# Side-chain swaps in a minibinder against a phage head-tail connector protein

The target is the phage gp6-like head-tail connector protein from Clostridium.

Target sequence: MDLEQVKKFLRVDFSEDDTYITLLIDVAKEYIVDAVGKYDETSARYKLLLFNIVSTLYENRQYTIDRSNEKVAYTLKSIILQLQL

Starting binder: SDFAFPQILLYMLKRPKKAGERLKELVEDGKGEEVVNLIRQVADTFEEYGLDKELVNDLREIADEVEKNGVFDAKRFTKTMRDVREELLANQ

This is the structural model for those sequences.
């Protein structure tokens, strides 16, 4: 349900990113629950918020990890900081 | 195909049980090849960072089992990612 609706919102009509989009939906729901305490599956406002968060994350689709030691270290240090919050 | 990878990696580390169960569902829904590619990318990233080689191997074995048998070991994934998180936090 959410995958097809999100794909329509993103204007994605191919399947290569389905796994990534599914996981980004999970990420977005975690953001919403962290910020406001719940995610209401029946609320149009929550669904619109979900679509916009996933769109923002998906638009950064060119942000990939560079396998150089410096870029990997920077990425993991940023993740470590976020885990400590 | 590698878009948003750091955000997915953060999710896997922050909620390893939830991420593991979703990955298991994706494999059961016929997305095993994509899950294998993602788990191998995670393993490669941790290897380049210099994490414990046994944890890197655990992730590769999880991916190998999906590729060979179509089975994602979510419990092993969860424990492995918790151990990775502990190593990452201990080194700071």

All structures here are computed, so every effect on binding is a prediction rather than a measurement.

## Variant 1: tyrosine in place of Leu9, arginine in place of Lys31

The predicted summary for this pair is a neutral change. In the binder's first helix, tyrosine rests against target Ile79 as leucine does. In its third helix, arginine keeps the positive charge and the salt bridge to target Asp18. Elsewhere, binder Phe5 gains contacts while several binder leucines lose some. The starting design remains the incumbent, the best design so far and the base for the next variant.

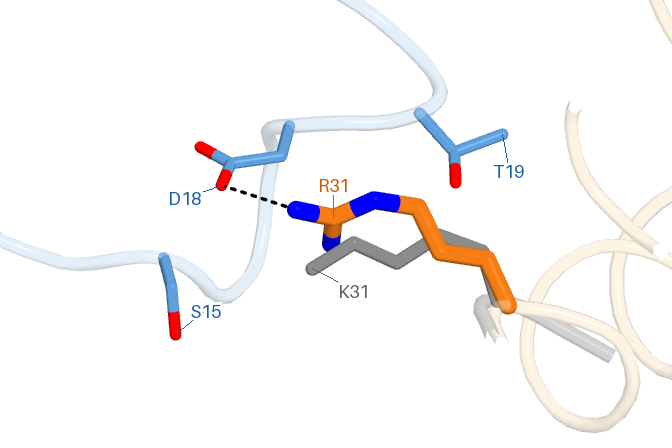
Arginine (orange) in place of binder Lys31 (gray), with target Ser15, Asp18 and Thr19 (blue). The close-ups each come from a single predicted structure, whose polar contacts are dashed; the text goes by what most predictions agree on, which may be fewer bonds.

## Variant 2: arginine in place of Leu23, serine in place of Gln41, asparagine in place of Glu48

Predicted affinity after these swaps is sharply reduced. In the incumbent, Leu23 of the binder's second helix meets the target's own Leu23. On the third helix, Glu48 lies against target Val72, while Gln41 hardly reaches the target. The variant has no reliable placement and is dropped. Putting charge into a hydrophobic contact is a plausible cause, but no swap is isolated.

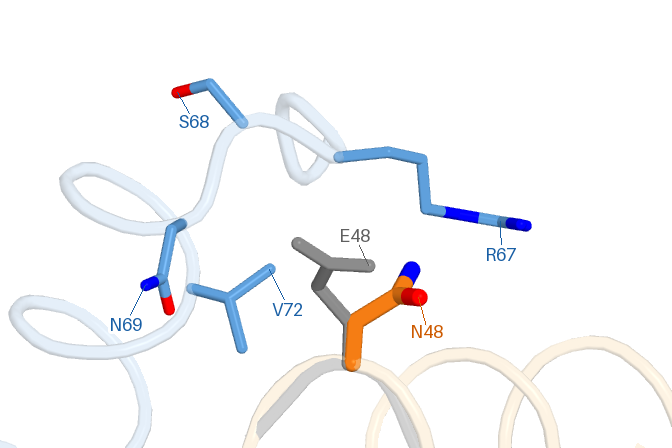
Asparagine in place of binder Glu48, overlaid on the earlier pose, with target Arg67, Asn69 and Val72.

## Variant 3: phenylalanine in place of Lys14, asparagine in place of Arg22

The computed outcome is a strongly destabilized complex. Binder Lys14, in the first helix, and Arg22, in the second, form salt bridges to target Asp34 and Asp26 respectively. Neutral replacements cannot pair with these acids in the same way, which may explain the loss, though the variant's position is too uncertain to read new contacts. The incumbent stays.

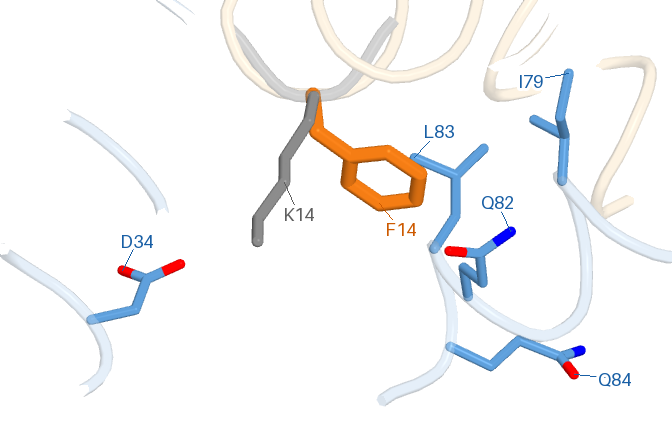
Phenylalanine in place of binder Lys14, overlaid on the earlier pose, with target Asp34, Gln82 and Leu83.

## Variant 4: tyrosine in place of Phe3

The model says this swap strengthens the interface. Either ring, in the binder's opening loop, leans on target Asn60, so the contacts do not explain the gain. The added hydroxyl may simply suit a polar neighbor. The design with Tyr3 becomes the incumbent.

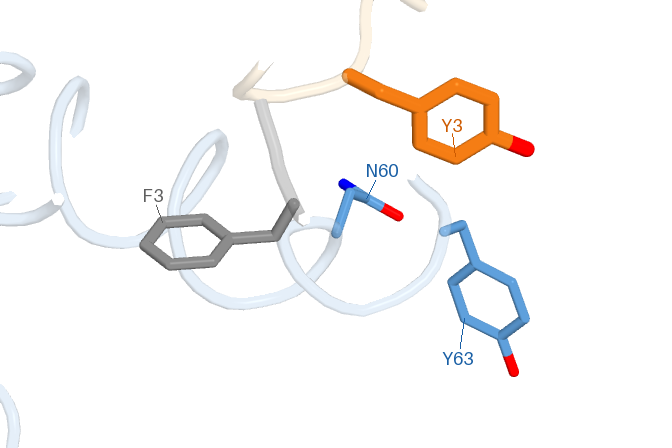
Tyrosine in place of binder Phe3, the old binder overlaid on the new pose, with target Asn60 and Tyr63.

## Variant 5: glutamine in place of Glu34, asparagine in place of Gln41

These third-helix swaps are a probable improvement on the target. Where binder Glu34 only rests against target Thr19, Gln34 also hydrogen-bonds to it, touches target Glu16, and bonds to the target backbone at Ser15, Asp18 and Thr19. An amide can donate hydrogen bonds and probably suits this acidic stretch better than a carboxylate.

Binder Gln41 only grazes the target, whereas the shorter Asn41 meets target Thr64 and hydrogen-bonds to target Arg67 and the Tyr63 backbone. The credit cannot be divided, and both swaps are carried forward.

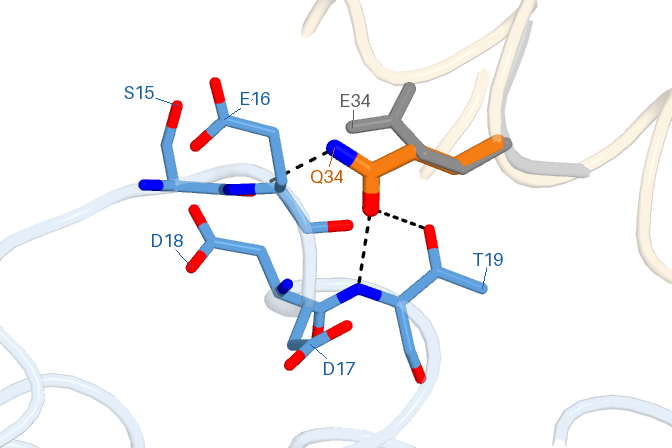
Glutamine in place of binder Glu34, with target Ser15 through Thr19.

## Variant 6: glutamine in place of Phe46

In summary, this swap is a predicted setback. Phe46, on the binder's third helix, sits against target Leu76, which glutamine scarcely reaches. A polar amide is probably a poor substitute for an aromatic ring on this hydrophobic surface. Phe46 stays.

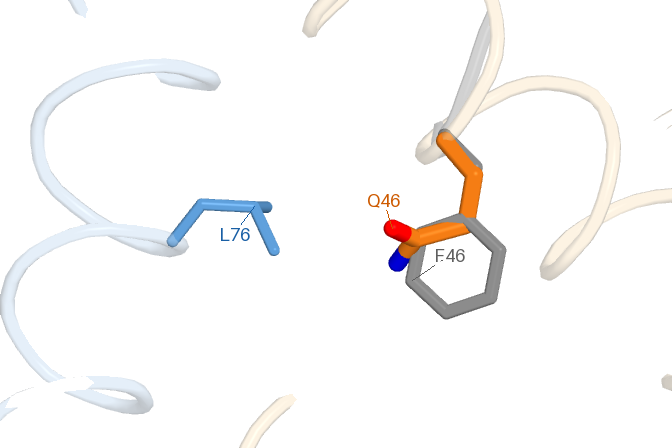
Glutamine in place of binder Phe46, with target Leu76.

## Variant 7: phenylalanine in place of Tyr3, arginine in place of Leu10

Affinity after this pair is predicted to fall steeply. The binder's loop ring leaves target Asn60 for Asp17, Tyr20, Leu24 and Tyr58, and neighboring binder Ala4 loses target Tyr20 and Arg61. In the first helix, Arg10 reaches target Ile79 and hydrogen-bonds to Gln82, but gives up leucine's contact with target Leu83. Either the shifted loop or the charge beside hydrophobic residues could be responsible. Neither swap is kept.

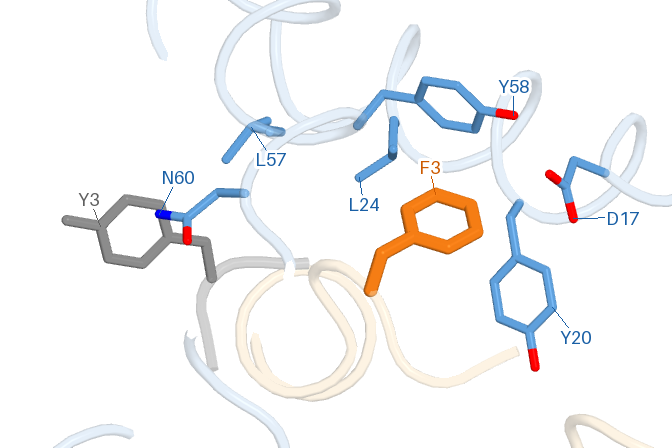
Phenylalanine in place of binder Tyr3, the old binder overlaid on the new pose, with target Asp17, Tyr20, Leu24, Tyr58 and Asn60.

## Variant 8: isoleucine in place of Pro6

The modelled outcome is a less stable complex. Isoleucine keeps proline's contact with target Thr75 and adds target Ile79, while distant binder Leu89 loses target Gln84. The local contacts do not explain the decline. Proline's rigidity may help shape the start of the binder's first helix, and the incumbent retains it.

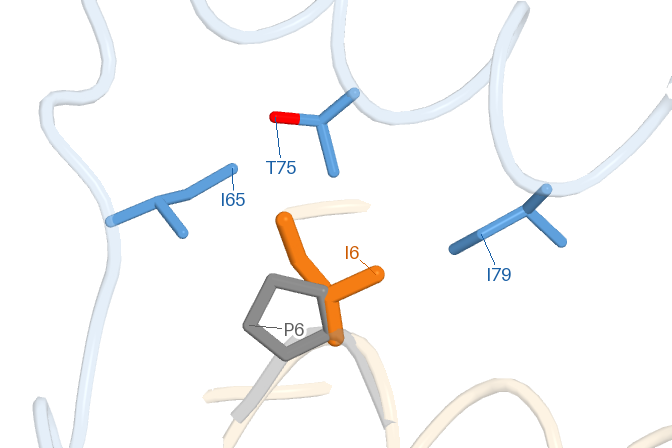
Isoleucine in place of binder Pro6, with target Ile65, Thr75 and Ile79.

## Variant 9: tryptophan in place of Tyr3, isoleucine in place of Leu89

The model says these swaps weaken the interface. The larger loop ring keeps target Asn60 and extends to Gln62, and binder Arg85 gains a hydrogen bond to the backbone of target Leu83. In the binder's fifth helix, however, Ile89 nearly loses leucine's contact with target Gln84, perhaps because it branches closer to the backbone. Either swap may carry the cost, and both are dropped.

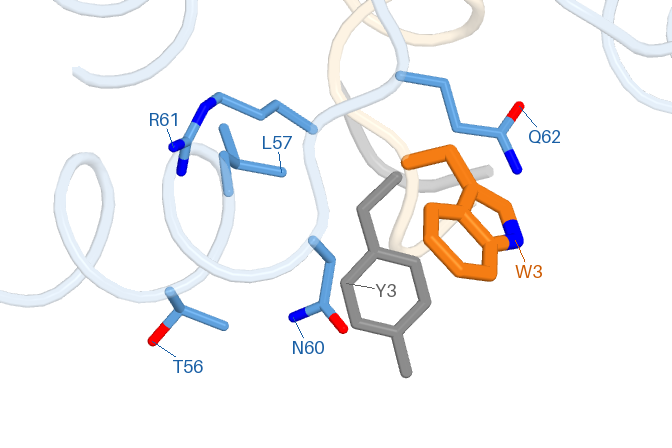
Tryptophan in place of binder Tyr3, with target Asn60, Arg61 and Gln62.

## Variant 10: methionine in place of Leu26

This swap is a probable wash on the target. From the binder's second helix, the longer methionine keeps target Thr19 and Thr22 and adds Asp18. Losses nearby, including the salt bridge from binder Lys18 to target Glu30, may offset the extra reach. The incumbent keeps Leu26.

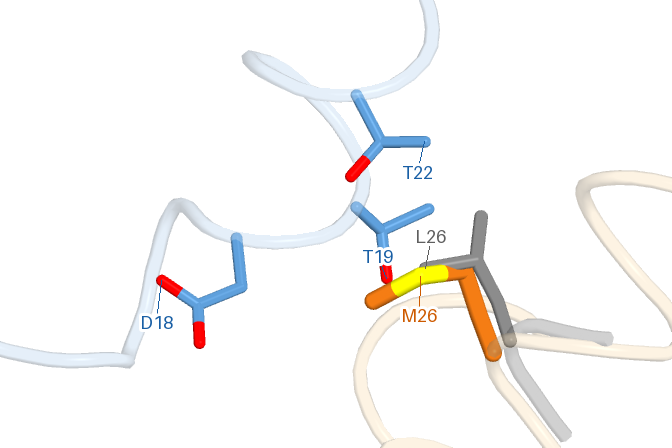
Methionine in place of binder Leu26, with target Asp18, Thr19 and Thr22.

## Variant 11: alanine in place of Lys31

The computed summary for this swap is a setback. Binder Lys31 lies along target Asp18 and forms a salt bridge with it, while alanine merely brushes target Thr19. Binder Gln34 also loses its bond to the backbone of that aspartate. Since arginine is tolerated in variant 1, a long, positive side chain seems to be what matters. Lys31 stays.

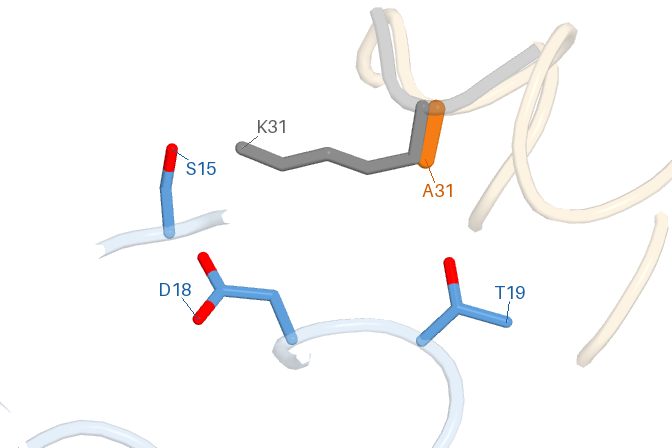
Alanine in place of binder Lys31, with target Ser15, Asp18 and Thr19.

## Variant 12: glutamate in place of Asn41, serine in place of Asp44

Expected affinity after these swaps is about unchanged. Binder Ser44 still touches target Arg67 but lacks aspartate's salt bridge to it. Binder Glu41 takes over that bridge and stays against target Thr64, while losing asparagine's bond to the target Tyr63 backbone. Moving the negative charge one helical turn looks like an even trade, and the incumbent stands.

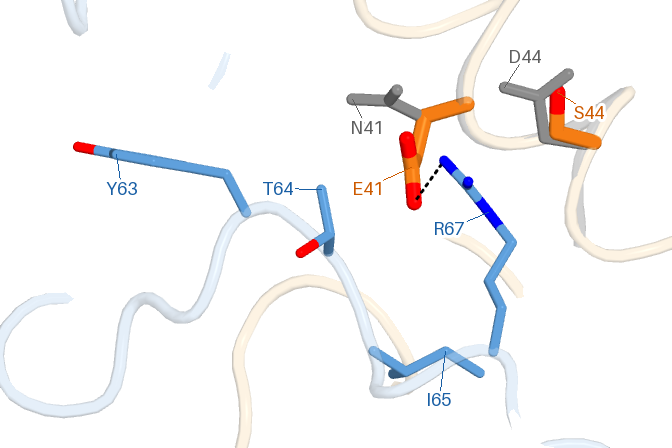
Glutamate in place of binder Asn41 and serine in place of Asp44, with target Tyr63, Thr64 and Arg67.

## Variant 13: phenylalanine in place of Tyr3, glutamine in place of Pro6, arginine in place of Asn41

The predicted outcome is a greatly destabilized complex. The binder's loop ring moves from target Asn60 to Leu57. Binder Gln6 keeps target Thr75 and adds Ile79 and a hydrogen bond to Ser78. Binder Arg41 forfeits asparagine's contacts with target Tyr63, Thr64 and Arg67, possibly repelled by the like charge of Arg67. The effects cannot be separated, and none of the swaps is kept.

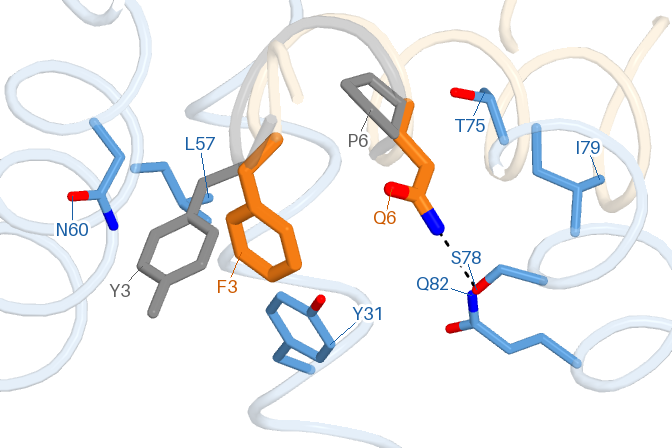
Phenylalanine in place of binder Tyr3 and glutamine in place of Pro6, with target Leu57, Asn60, Thr75 and Ser78.

## Variant 14: valine in place of Ala4, histidine in place of Tyr49

This pair is a probable impairment on the target. At the start of the binder's first helix, Val4 retains target Leu24 and Arg61 but loses Tyr20, and adjacent binder Tyr3 leaves target Asn60. On the third helix, Tyr49 spans target Val72, Ala73 and Leu76, whereas the smaller, more polar histidine reaches only Leu76. Crowding by valine and thinner hydrophobic cover by histidine are both plausible causes. The incumbent stays.

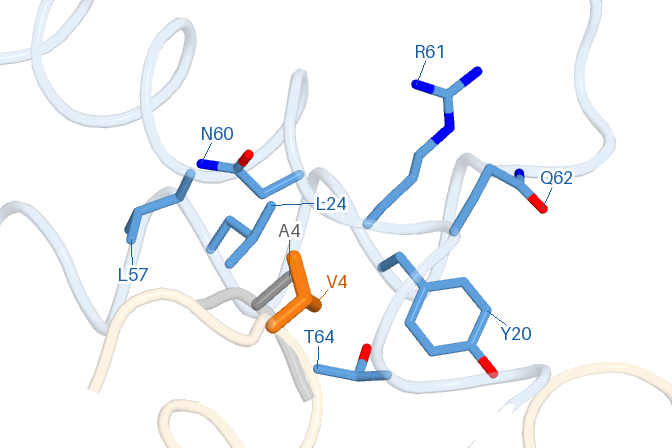
Valine in place of binder Ala4, with target Tyr20, Leu24 and Arg61.

## Variant 15: serine in place of Ala4, glutamine in place of Lys14, aspartate in place of Glu65

In summary, these swaps are a predicted improvement. Binder Ser4 keeps target Tyr20 and Leu24, trades Arg61 for Leu57, and hydrogen-bonds to the target Gln62 backbone. The main chains also pair, binder Ser4 with target Asn60 and binder Phe5 with target Gln62. A small polar residue may let the binder settle against this stretch of backbone.

Binder Gln14 loses lysine's salt bridge to target Asp34, so that bridge appears dispensable here. Position 65, in the binder's fourth helix, has no lasting target contact before or after. Serine offers the clearest explanation but is not tested alone, and all three swaps enter the incumbent.

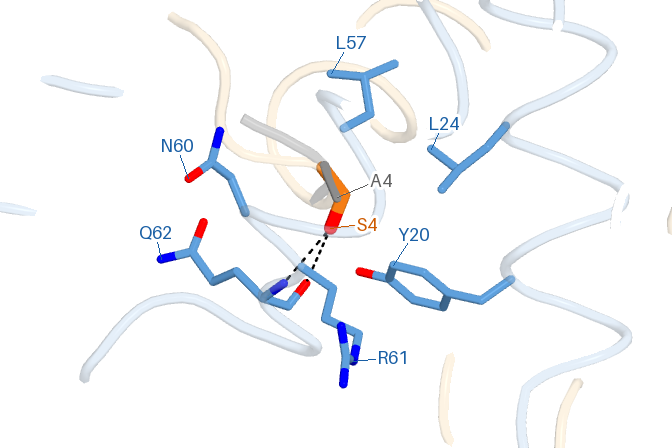
Serine in place of binder Ala4, with target Tyr20, Leu24, Leu57, Asn60 and Gln62.

## Variant 16: tryptophan in place of Tyr3, methionine in place of Ile8

Modelled affinity after this pair is reduced. Binder Trp3 still meets target Asn60, and Met8, in the first helix, covers target Tyr20, Leu23 and Leu24 as isoleucine does. However, the backbone bond between binder Phe5 and target Gln62 disappears, suggesting that extra bulk or flexibility disturbs the fit. Both swaps are dropped.

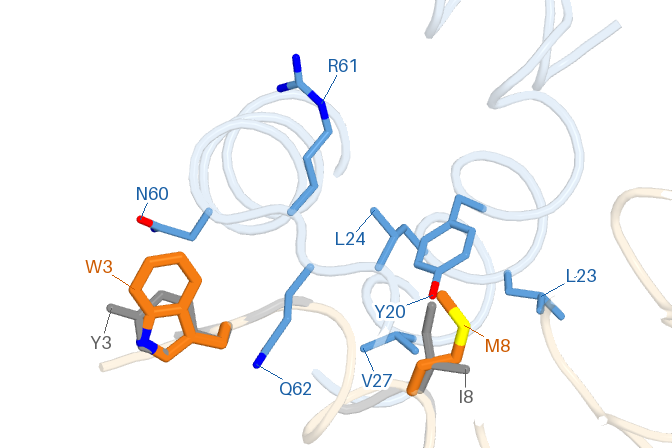
Methionine in place of binder Ile8 and tryptophan in place of Tyr3, with target Tyr20, Leu23, Leu24 and Asn60.

## Variant 17: aspartate in place of Pro6, tryptophan in place of Asn41

The computed outcome is a destabilized complex. Binder Asp6 adds a hydrogen bond to target Thr75. Binder Trp41 lies against target Thr64 and Arg67 but lacks asparagine's bond to the Tyr63 backbone. The main-chain pairing of binder Ser4 and Phe5 with the target is also lost. This fits a shaping role for proline, though tryptophan may contribute. The incumbent stays.

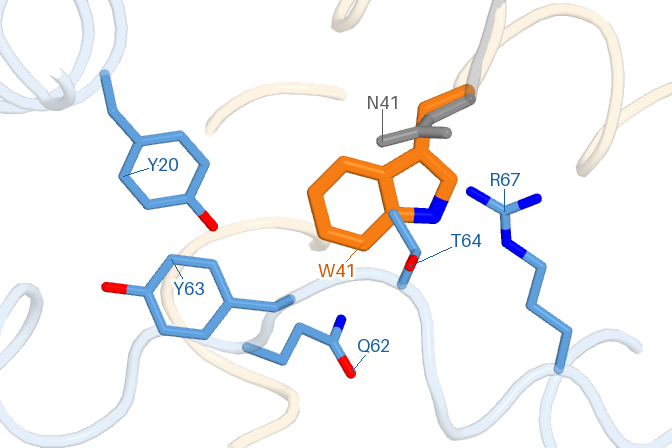
Tryptophan in place of binder Asn41, with target Tyr63, Thr64 and Arg67.

## The final design and what the target favors

The best design is variant 15, predicted to bind far better than the start. It carries Tyr3, Ser4, Gln14, Gln34, Asn41 and Asp65.

Final binder: SDYSFPQILLYMLQRPKKAGERLKELVEDGKGEQVVNLIRNVADTFEEYGLDKELVNDLREIADDVEKNGVFDAKRFTKTMRDVREELLANQ

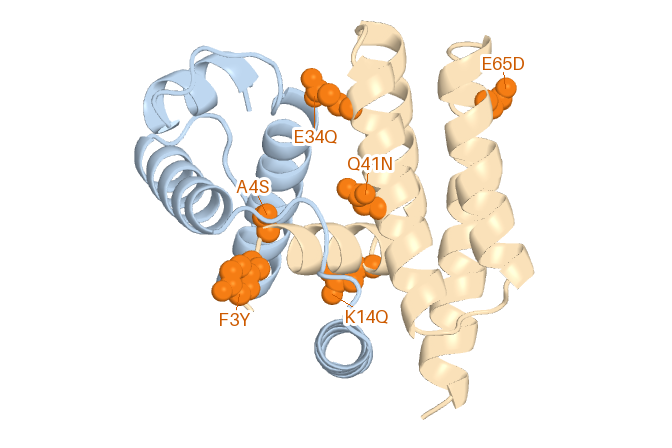
The final complex, with the target pale blue, the binder pale orange and side chains that differ from the start as orange spheres.

The predictions favor hydrophobic cover on the target's helices. Binder Ile8 and Leu23 meet the patch around target Leu23, binder Leu9, Leu10 and Leu13 cover target Ile79 and Leu83, and binder Phe46, Tyr49 and Leu88 gather around target Leu76. Of these, only Phe46 is tested alone.

Near the binder's amino terminus, they favor tyrosine at 3, a small hydrogen-bonding residue at 4 and proline at 6. Amides at binder positions 34 and 41 suit the backbone of the target's loops, although glutamate at 41 is tolerated alongside serine at 44. A long positive side chain at 31 suits target Asp18, while binder Arg15, Lys18 and Arg22 complement target Glu30 and Asp26.

The predictions argue against replacing binder Pro6, making Phe46 polar or trimming Lys31 to alanine. Less directly, because the swaps come in combinations, they disfavor arginine in place of interface leucines, tryptophan at 3, and tryptophan or arginine at 41. Extra side-chain contact alone does not reliably improve predicted binding, and it is often accompanied by the loss of hydrogen bonds to the target's backbone.